The starting design is a nanobody that lies across strands and loops of its target, a DUF177 domain-containing protein from a Bacteroidota bacterium. All structures and binding effects described here are predictions; none has been measured.

Target sequence: MDKLSKYSIPFAGLSVGNHHFNFSIEDAFFENFEFSEIQKANIVVNIEFQKQSAMFILLFEISGTVNIVCDRCLDNFDFPIQGNYKLIVKFGDNQFEETDEILIIPEKEHQVNISQYIYEYIHLCLPLQRIHPENEAGESECNPDVLEKLNKHKNLRNPEEPIDERWNALKNIKLN

Starting nanobody, numbered sequentially along the chain: EVQLVESGGGLVQAGGSLRLSCVASGITISDDNLAWYRQPPGNERDWVATIMDDQTFYADSVKGRFTVSRDNAKNTLYLQMNSLEPEDTATYYCWDNDDDIWGQGTLVTVSS

Predicted complex (target, then binder):
């Protein structure tokens, strides 16, 4: 398990201007998140940290691969991700002003931990529907044994619809 | 038992130098995010310096005067303090950010 403290930026030691940070995000990172759908990953997070007098602007560039569960066949597969995100960090004591894009930290703080934002941004890189892609031939890359079982279940659900057989025949005629 | 033990503090005249050591036992600090903090008398604990991988970071008040380093073979974090000023008077603590462990502190007094 990764210690989340590793994902800290010691901003108090930085001059005003632009700074760069790089984080490797792998399996151990996700062990800190109990309900994570991601268990295995190989991700690089590049951050441009813009230190200004009154606030910080963090520009995240996320790229790599994430092992996720296919929604159709339930097997795991590697999915490439890429995304760009912005976080604004301000000083204050009012945590109610925080949003998904604005973090409020106490003025006495010397560093900021961005692990929760990295976690959330990685999830934003995922599509809503997580299904194996098709290969160059247009064939599903899902587990063929599962696809075969799904096809058998689909056929059993439709054996009592003889009207569909006439509809299929009409489709074949139209496709000529 | 997991411990961080600071040493090397003492009384020094302004303009002088000291080298603080922080020896870790029960953990390996070679890849950890490590820091020095200081607590001036009657004040809150302030950040001084951080070493993270091969990069070092310093508070504005100590830049150019203090150098943080680590010796992986000795499992030890160092703080080289040069050109000391009376305002540097404080108890100095080492901190392992990864394990959230503090040392007991070592007192540095800089006389004018």

The nanobody's framework supplies Tyr37, which rests on target His110, and Trp47, which covers target Ala12, Gly13 and His110. In CDR2, Met52 and Phe57 meet target Pro10, with Phe57 also reaching Leu14. In CDR3, Asp98 lies against target Lys3. Each new design is compared with the reference, the best design so far, which at first is this one.

Predicted affinity following D32H+N33Q+Q55R turns out higher. Asn33 only grazed target Ser5 and Ser8, whereas the longer Gln33 hydrogen-bonds to the Ser8 backbone. Gln55 had no steady partner, but Arg55 bonds to the backbone of target His20 and lies on Phe21. Position 32 makes no steady contact either way, and Asp98 leaves target Lys3. Long polar side chains reaching the target's backbone probably explain the gain, and this design becomes the reference.

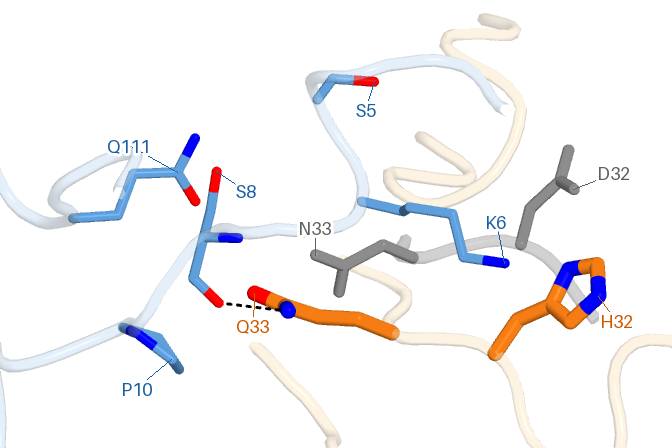
N33Q and D32H near target Ser5, Ser8 and Pro10, with old side chains gray, new ones orange and target residues blue. Only one of the repeated predictions is pictured each time, with dashes for its possible hydrogen bonds; the discussion ignores those that don't recur across predictions.

One would expect M52I+R55Y+N97W to bind more weakly than the reference. No reliable pose emerges, so only the old contacts offer clues. Met52 sat against target Pro10, Phe21 and Phe23, Arg55 held the His20 backbone, and Asn97 hydrogen-bonded with Ser5. Branched isoleucine and the bulkier aromatics may fit these sites poorly.

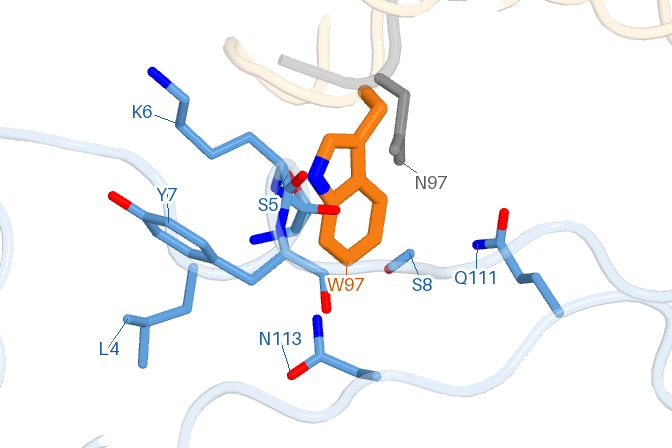
N97W laid onto the reference pose, near target Ser5, Ser8 and Gln111.

The bottom line on Y58F+D98Q is poorer predicted binding, with no trustworthy pose. Tyr58, which loses its hydroxyl, only brushed target Gly13. Asp98 lay against target Lys6, so removing its charge may cost some attraction, though the two effects cannot be separated.

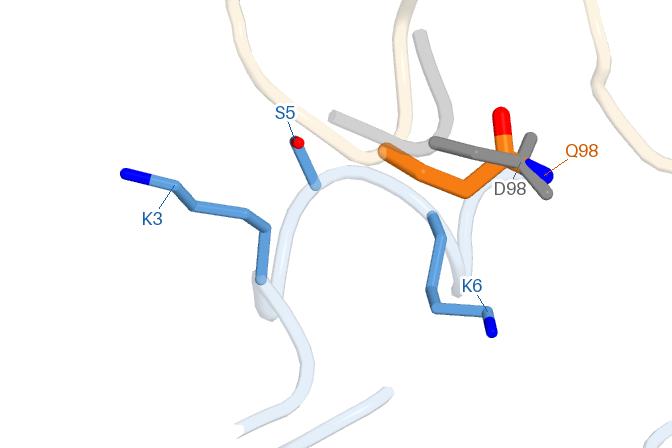
D98Q laid onto the reference pose, beside target Lys3, Ser5 and Lys6.

Computed affinity after W95G+N97G+D98Q comes out much higher, and the nanobody shifts on the target. Trp95 only skimmed target Gln111, and Gly95 has no steady contact. Gly97 gives up the bonds to target Ser5 and sits lightly by Gln111, while Gln98 trades Lys6 for Asn113. In CDR1, Ile27 now meets target Met1, and His32 meets Met1 and Lys3.

A less bulky, more flexible CDR3 plausibly lets the nanobody settle closer to the target's N-terminus. D98Q also appeared in the previous design, a reminder that a mutation must be judged with its companions. All three mutations enter the reference.

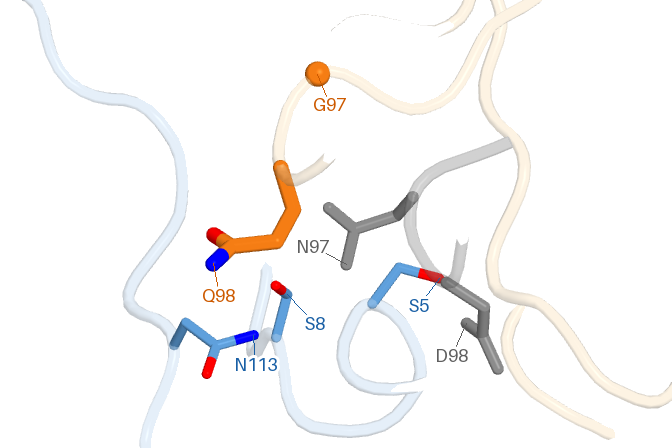
D98Q and N97G near target Ser5, Ser8 and Asn113, with the old binder laid onto the new pose.

H32R+Q33M+M52Y should, by prediction, bind far more weakly. Arg32 keeps target Lys3 and bonds to the Asp2 backbone, but leaves Met1. Met33 rests on target Ser8 and Pro10 without Gln33's hydrogen bonds to Ser5 and Ser8. Tyr52 still meets target Phe21 and Phe23, yet Trp47, Thr50 and Phe57 lose Gly13, Pro10 and Phe21, respectively. Lost polar anchoring and a crowded hydrophobic patch could both contribute.

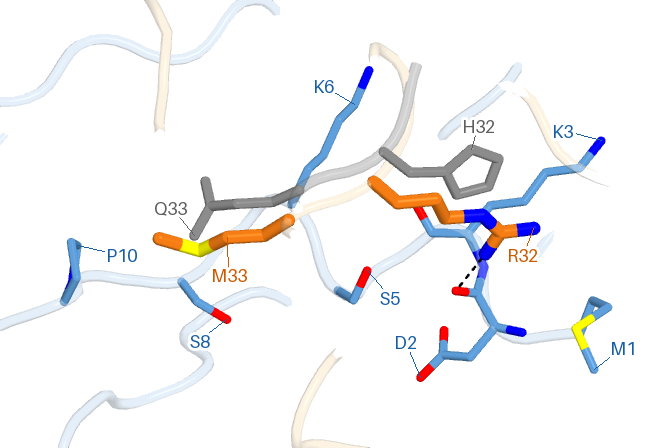
Q33M and H32R along the target stretch from Met1 to Pro10.

For H32D+M52Q+Q98D, the prediction is poorer binding. Asp32 keeps target Met1 but loses Lys3. Gln52 abandons target Phe21 and Phe23 to bond with the Ser8 backbone, and Asp98 hydrogen-bonds to target Ser8, Gln111 and Asn113. The new bonds apparently do not repay the lost packing, perhaps because polar groups must shed water to form them.

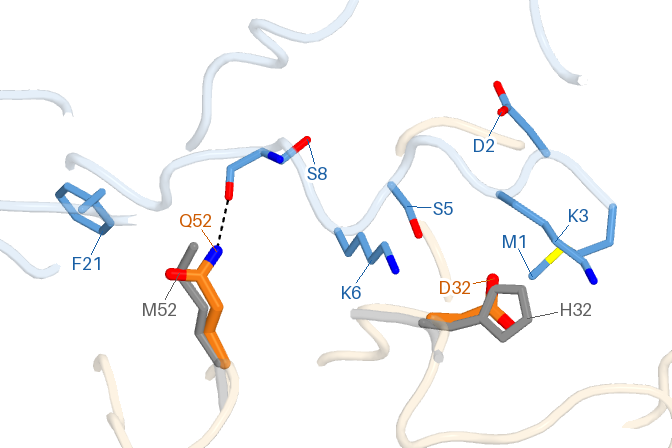
H32D and M52Q with target Met1, Lys3, Ser8 and Phe21.

Modelled affinity following S30Q+F57L+Y58H turns out much lower, and the pose is uncertain. Ser30 had no steady contact and Tyr58 only brushed target Ala12 and Gly13, but Phe57 spanned Pro10, Leu14 and Phe21. Leucine is hydrophobic too, yet may lack the breadth to cover that patch.

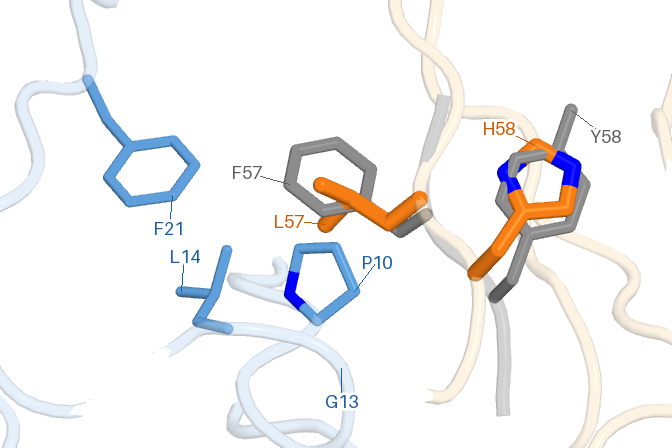
F57L and Y58H beside target Pro10, Gly13, Leu14 and Phe21.

One would expect S30M+F57P+Y58L to bind far less tightly than the reference. Again no dependable pose is found. Proline removes the ring that covered target Pro10, Leu14 and Phe21, and it may distort the nanobody's backbone. Position 57 is the natural suspect, although its companions are not cleared.

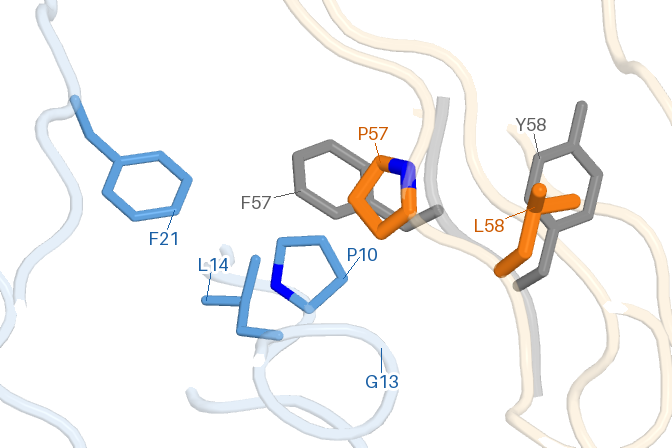
F57P and Y58L beside target Pro10, Gly13, Leu14 and Phe21.

The computed verdict on I27E+R55Q+D96F is weaker binding. Glu27 gives up Ile27's contact with target Met1 and only grazes Lys3. Gln55 hardly reaches target His20 and Phe21, losing arginine's backbone bond. Phe96 stays on target Met1 but cannot keep Asp96's bond to Ser5. Gains elsewhere, including bonds from Lys63 to target Gly13 and from Gln98 to target Ser8, seem not to compensate.

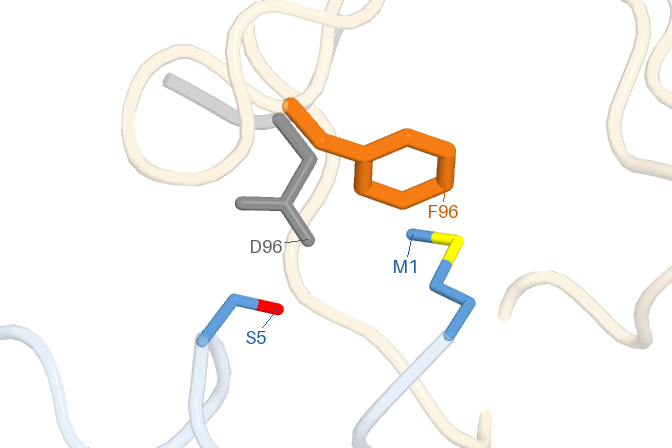
D96F next to target Met1 and Ser5.

Predicted affinity with D96G+G97Q turns out higher. Gly96 surrenders the contacts with target Met1 and Ser5, but the nanobody's Asp99 takes over both, while its Ile101 leaves Met1. Where Gly97 only brushed target Gln111, Gln97 hydrogen-bonds to Glu109. Framework Lys63 also bonds to the backbone of target Gly13. Glycine may let CDR3 rearrange, gaining a partner while keeping its hold on Ser5. This design becomes the reference.

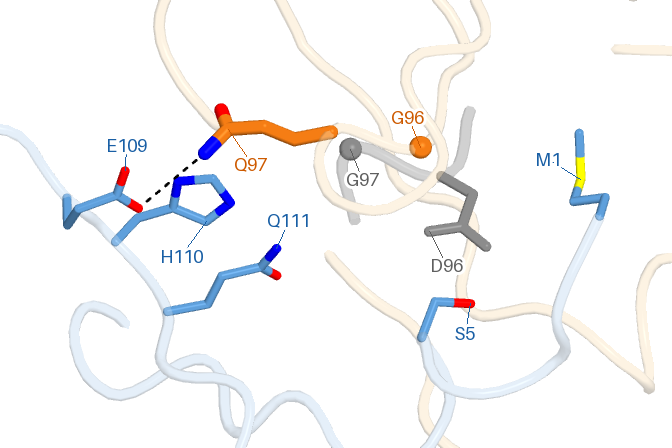
G97Q and D96G with target Met1, Ser5, Glu109 and Gln111.

Q33N+Y58T is expected to bind much more weakly. Asparagine has glutamine's amide on a shorter arm, and it only skims target Ser5, Lys6 and Ser8, without the hydrogen bonds. Thr58 brushes target Ala12 and Gly13 as tyrosine did. The nanobody's Asp31 loses its salt bridge to target Lys3, while Gln97 gains a bond to Ser8 and Gln98 moves from Ser5 to Met1. Reach at position 33 appears to matter.

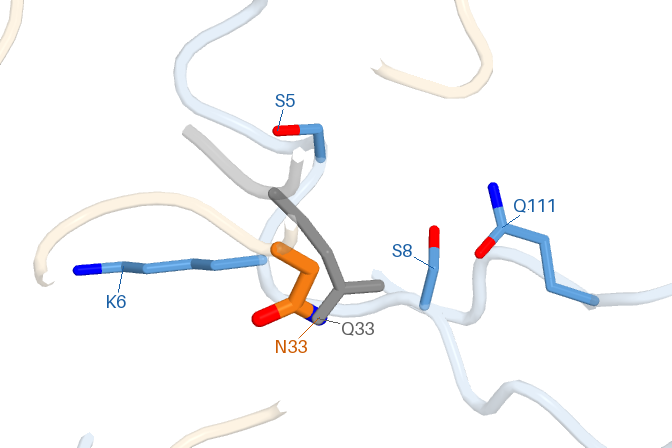
Q33N near target Ser5, Lys6 and Ser8.

The bottom line on D31N+R55N+F57Y is much poorer predicted binding. Neutral Asn31 loses the salt bridge to target Lys3, and short Asn55 holds neither His20 nor Phe21. Tyr57 keeps target Pro10 and Leu14 but exchanges Phe21 for Gly13. His32, Gln33 and Lys63 also lose target contacts, suggesting that these modest chemical changes loosen much of the interface.

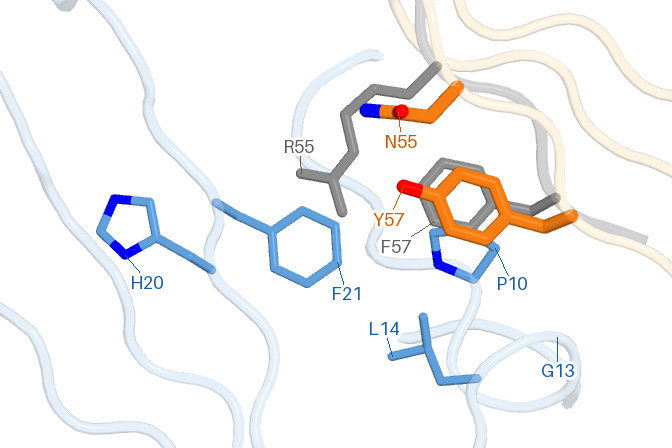
F57Y and R55N with target Pro10, Leu14, His20 and Phe21.

Computed affinity following S30D+T50S+R55P comes out lower. Asp30 makes only a glancing new contact with target Lys6. Ser50 stays on target Pro10, as threonine did, and Met52 joins it there. Pro55 loses both the His20 backbone bond and the Phe21 contact on the target, which is the likeliest cost.

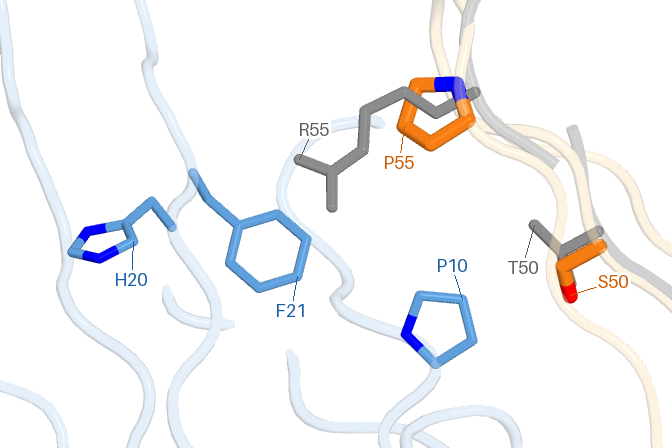
T50S and R55P near target Pro10, His20 and Phe21.

One would expect F57L+Y58A to bind far more weakly than the reference. The pose moves, and Leu57 and the Ala58 backbone now meet the target's Asp100, leaving the surface around Pro10 and Gly13. Met52 loses target Phe23, and Asp99 loses target Met1. This fits the idea that the aromatic pair helps to seat the nanobody.

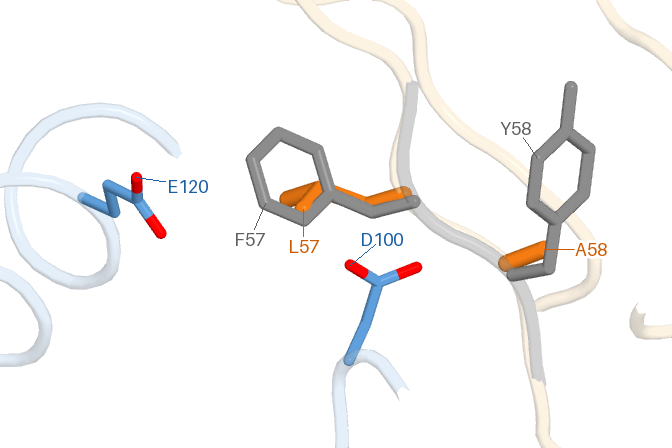
F57L and Y58A near target Asp100 and Glu120, with the old binder laid onto the new pose.

For H32D+Q97N+Q98D, the outlook is much poorer predicted binding. The nanobody relocates, with Asp32 forming a salt bridge to target Lys149 and a backbone bond to His153, and Asp98 pairing with Lys152. Asn97 has no steady partner in place of target Glu109, and the holds of Asp31 on target Lys3 and Gln33 on Ser5 are lost. New salt bridges at another site seem a poor substitute for the established network.

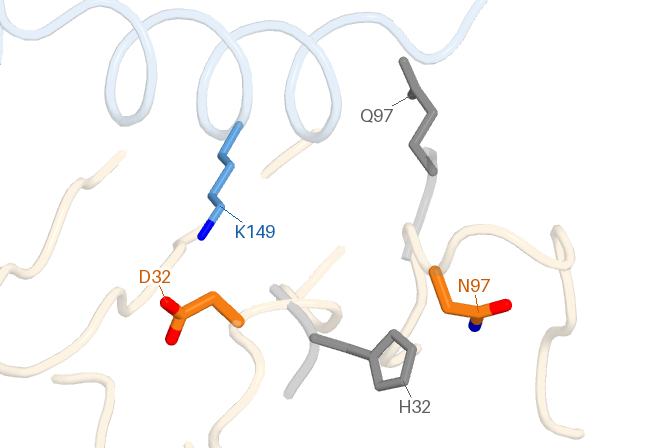
H32D and Q97N with target Lys149, the old binder laid onto the new pose.

Predicted affinity after D31S+Q33M+Y58G is much lower, and no convincing pose results. Serine lacks the charge that paired with target Lys3, and methionine lacks the amide that bonded to the Ser8 backbone. Glycine at 58 may also loosen CDR2, so there are several plausible causes.

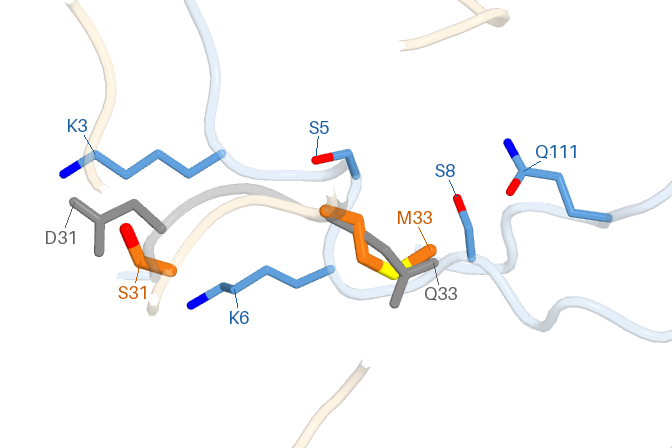
Q33M and D31S laid onto the reference pose, near target Lys3, Ser5 and Ser8.

R55K+Q97N+D99I should, by prediction, bind far less tightly, and its placement is uncertain. Lysine keeps the charge but lacks the flat guanidinium group of Arg55, which engaged target His20 and Phe21. Asn97 may fall short of target Glu109. Ile99 removes a possible repulsion with target Asp2, but also the side chain that bonded to Ser5.

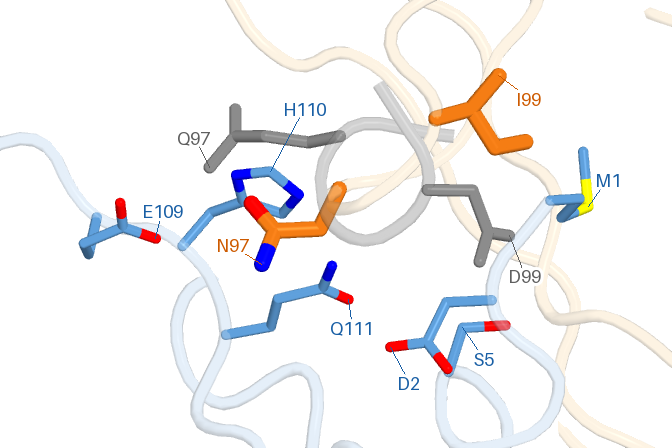
Q97N and D99I with target Met1, Asp2, Ser5 and Glu109.

The best design overall carries D32H+N33Q+Q55R+W95G+D96G+N97Q+D98Q relative to the start. It is predicted to bind much more tightly than the starting nanobody, with a confidently modelled interface.

Final sequence: EVQLVESGGGLVQAGGSLRLSCVASGITISDHQLAWYRQPPGNERDWVATIMDDRTFYADSVKGRFTVSRDNAKNTLYLQMNSLEPEDTATYYCGGQQDDIWGQGTLVTVSS

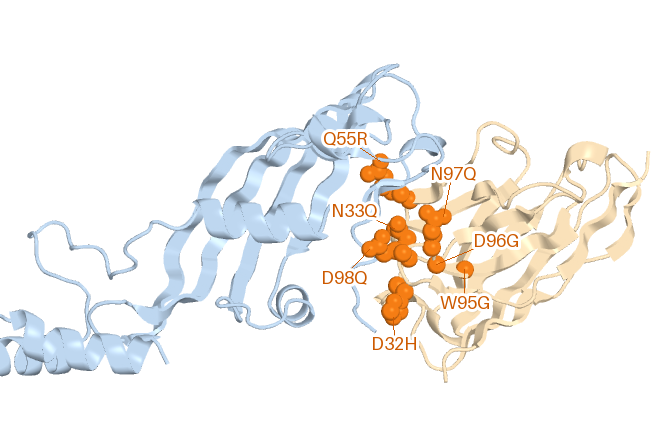
The final complex, with the target pale blue, the nanobody pale orange and the side chains that differ from the start as orange spheres.

The predictions favor a hydrophobic core surrounded by polar side chains with enough reach, although no mutation was tested alone. The target's Pro10, Leu14, Phe21 and Phe23 form a patch best covered by the nanobody's Phe57 and flexible Met52, with Thr50 alongside and Arg55 reaching Phe21 and the His20 backbone. Framework Tyr37 and Trp47 hold target His110, while Trp47 and Lys63 engage Gly13.

Along the target's N-terminal stretch, the favored partners are an acid at 31 for Lys3, histidine at 32 for Met1 and Lys3, and glutamine at 33 for Ser5 and Ser8. In CDR3, glycines at 95 and 96 accompany Gln97 on target Glu109, Gln98 on Ser5 and Asn113, and Asp99 on Met1 and Ser5.

The predictions argue against shortening the glutamines at 33 and 97, neutralizing Asp31, replacing His32, Met52, Arg55 or Phe57, or trading established packing for new polar contacts. Tyr58 is also safest kept: every design that changes it is predicted to bind more weakly, though its faint contacts do not explain why.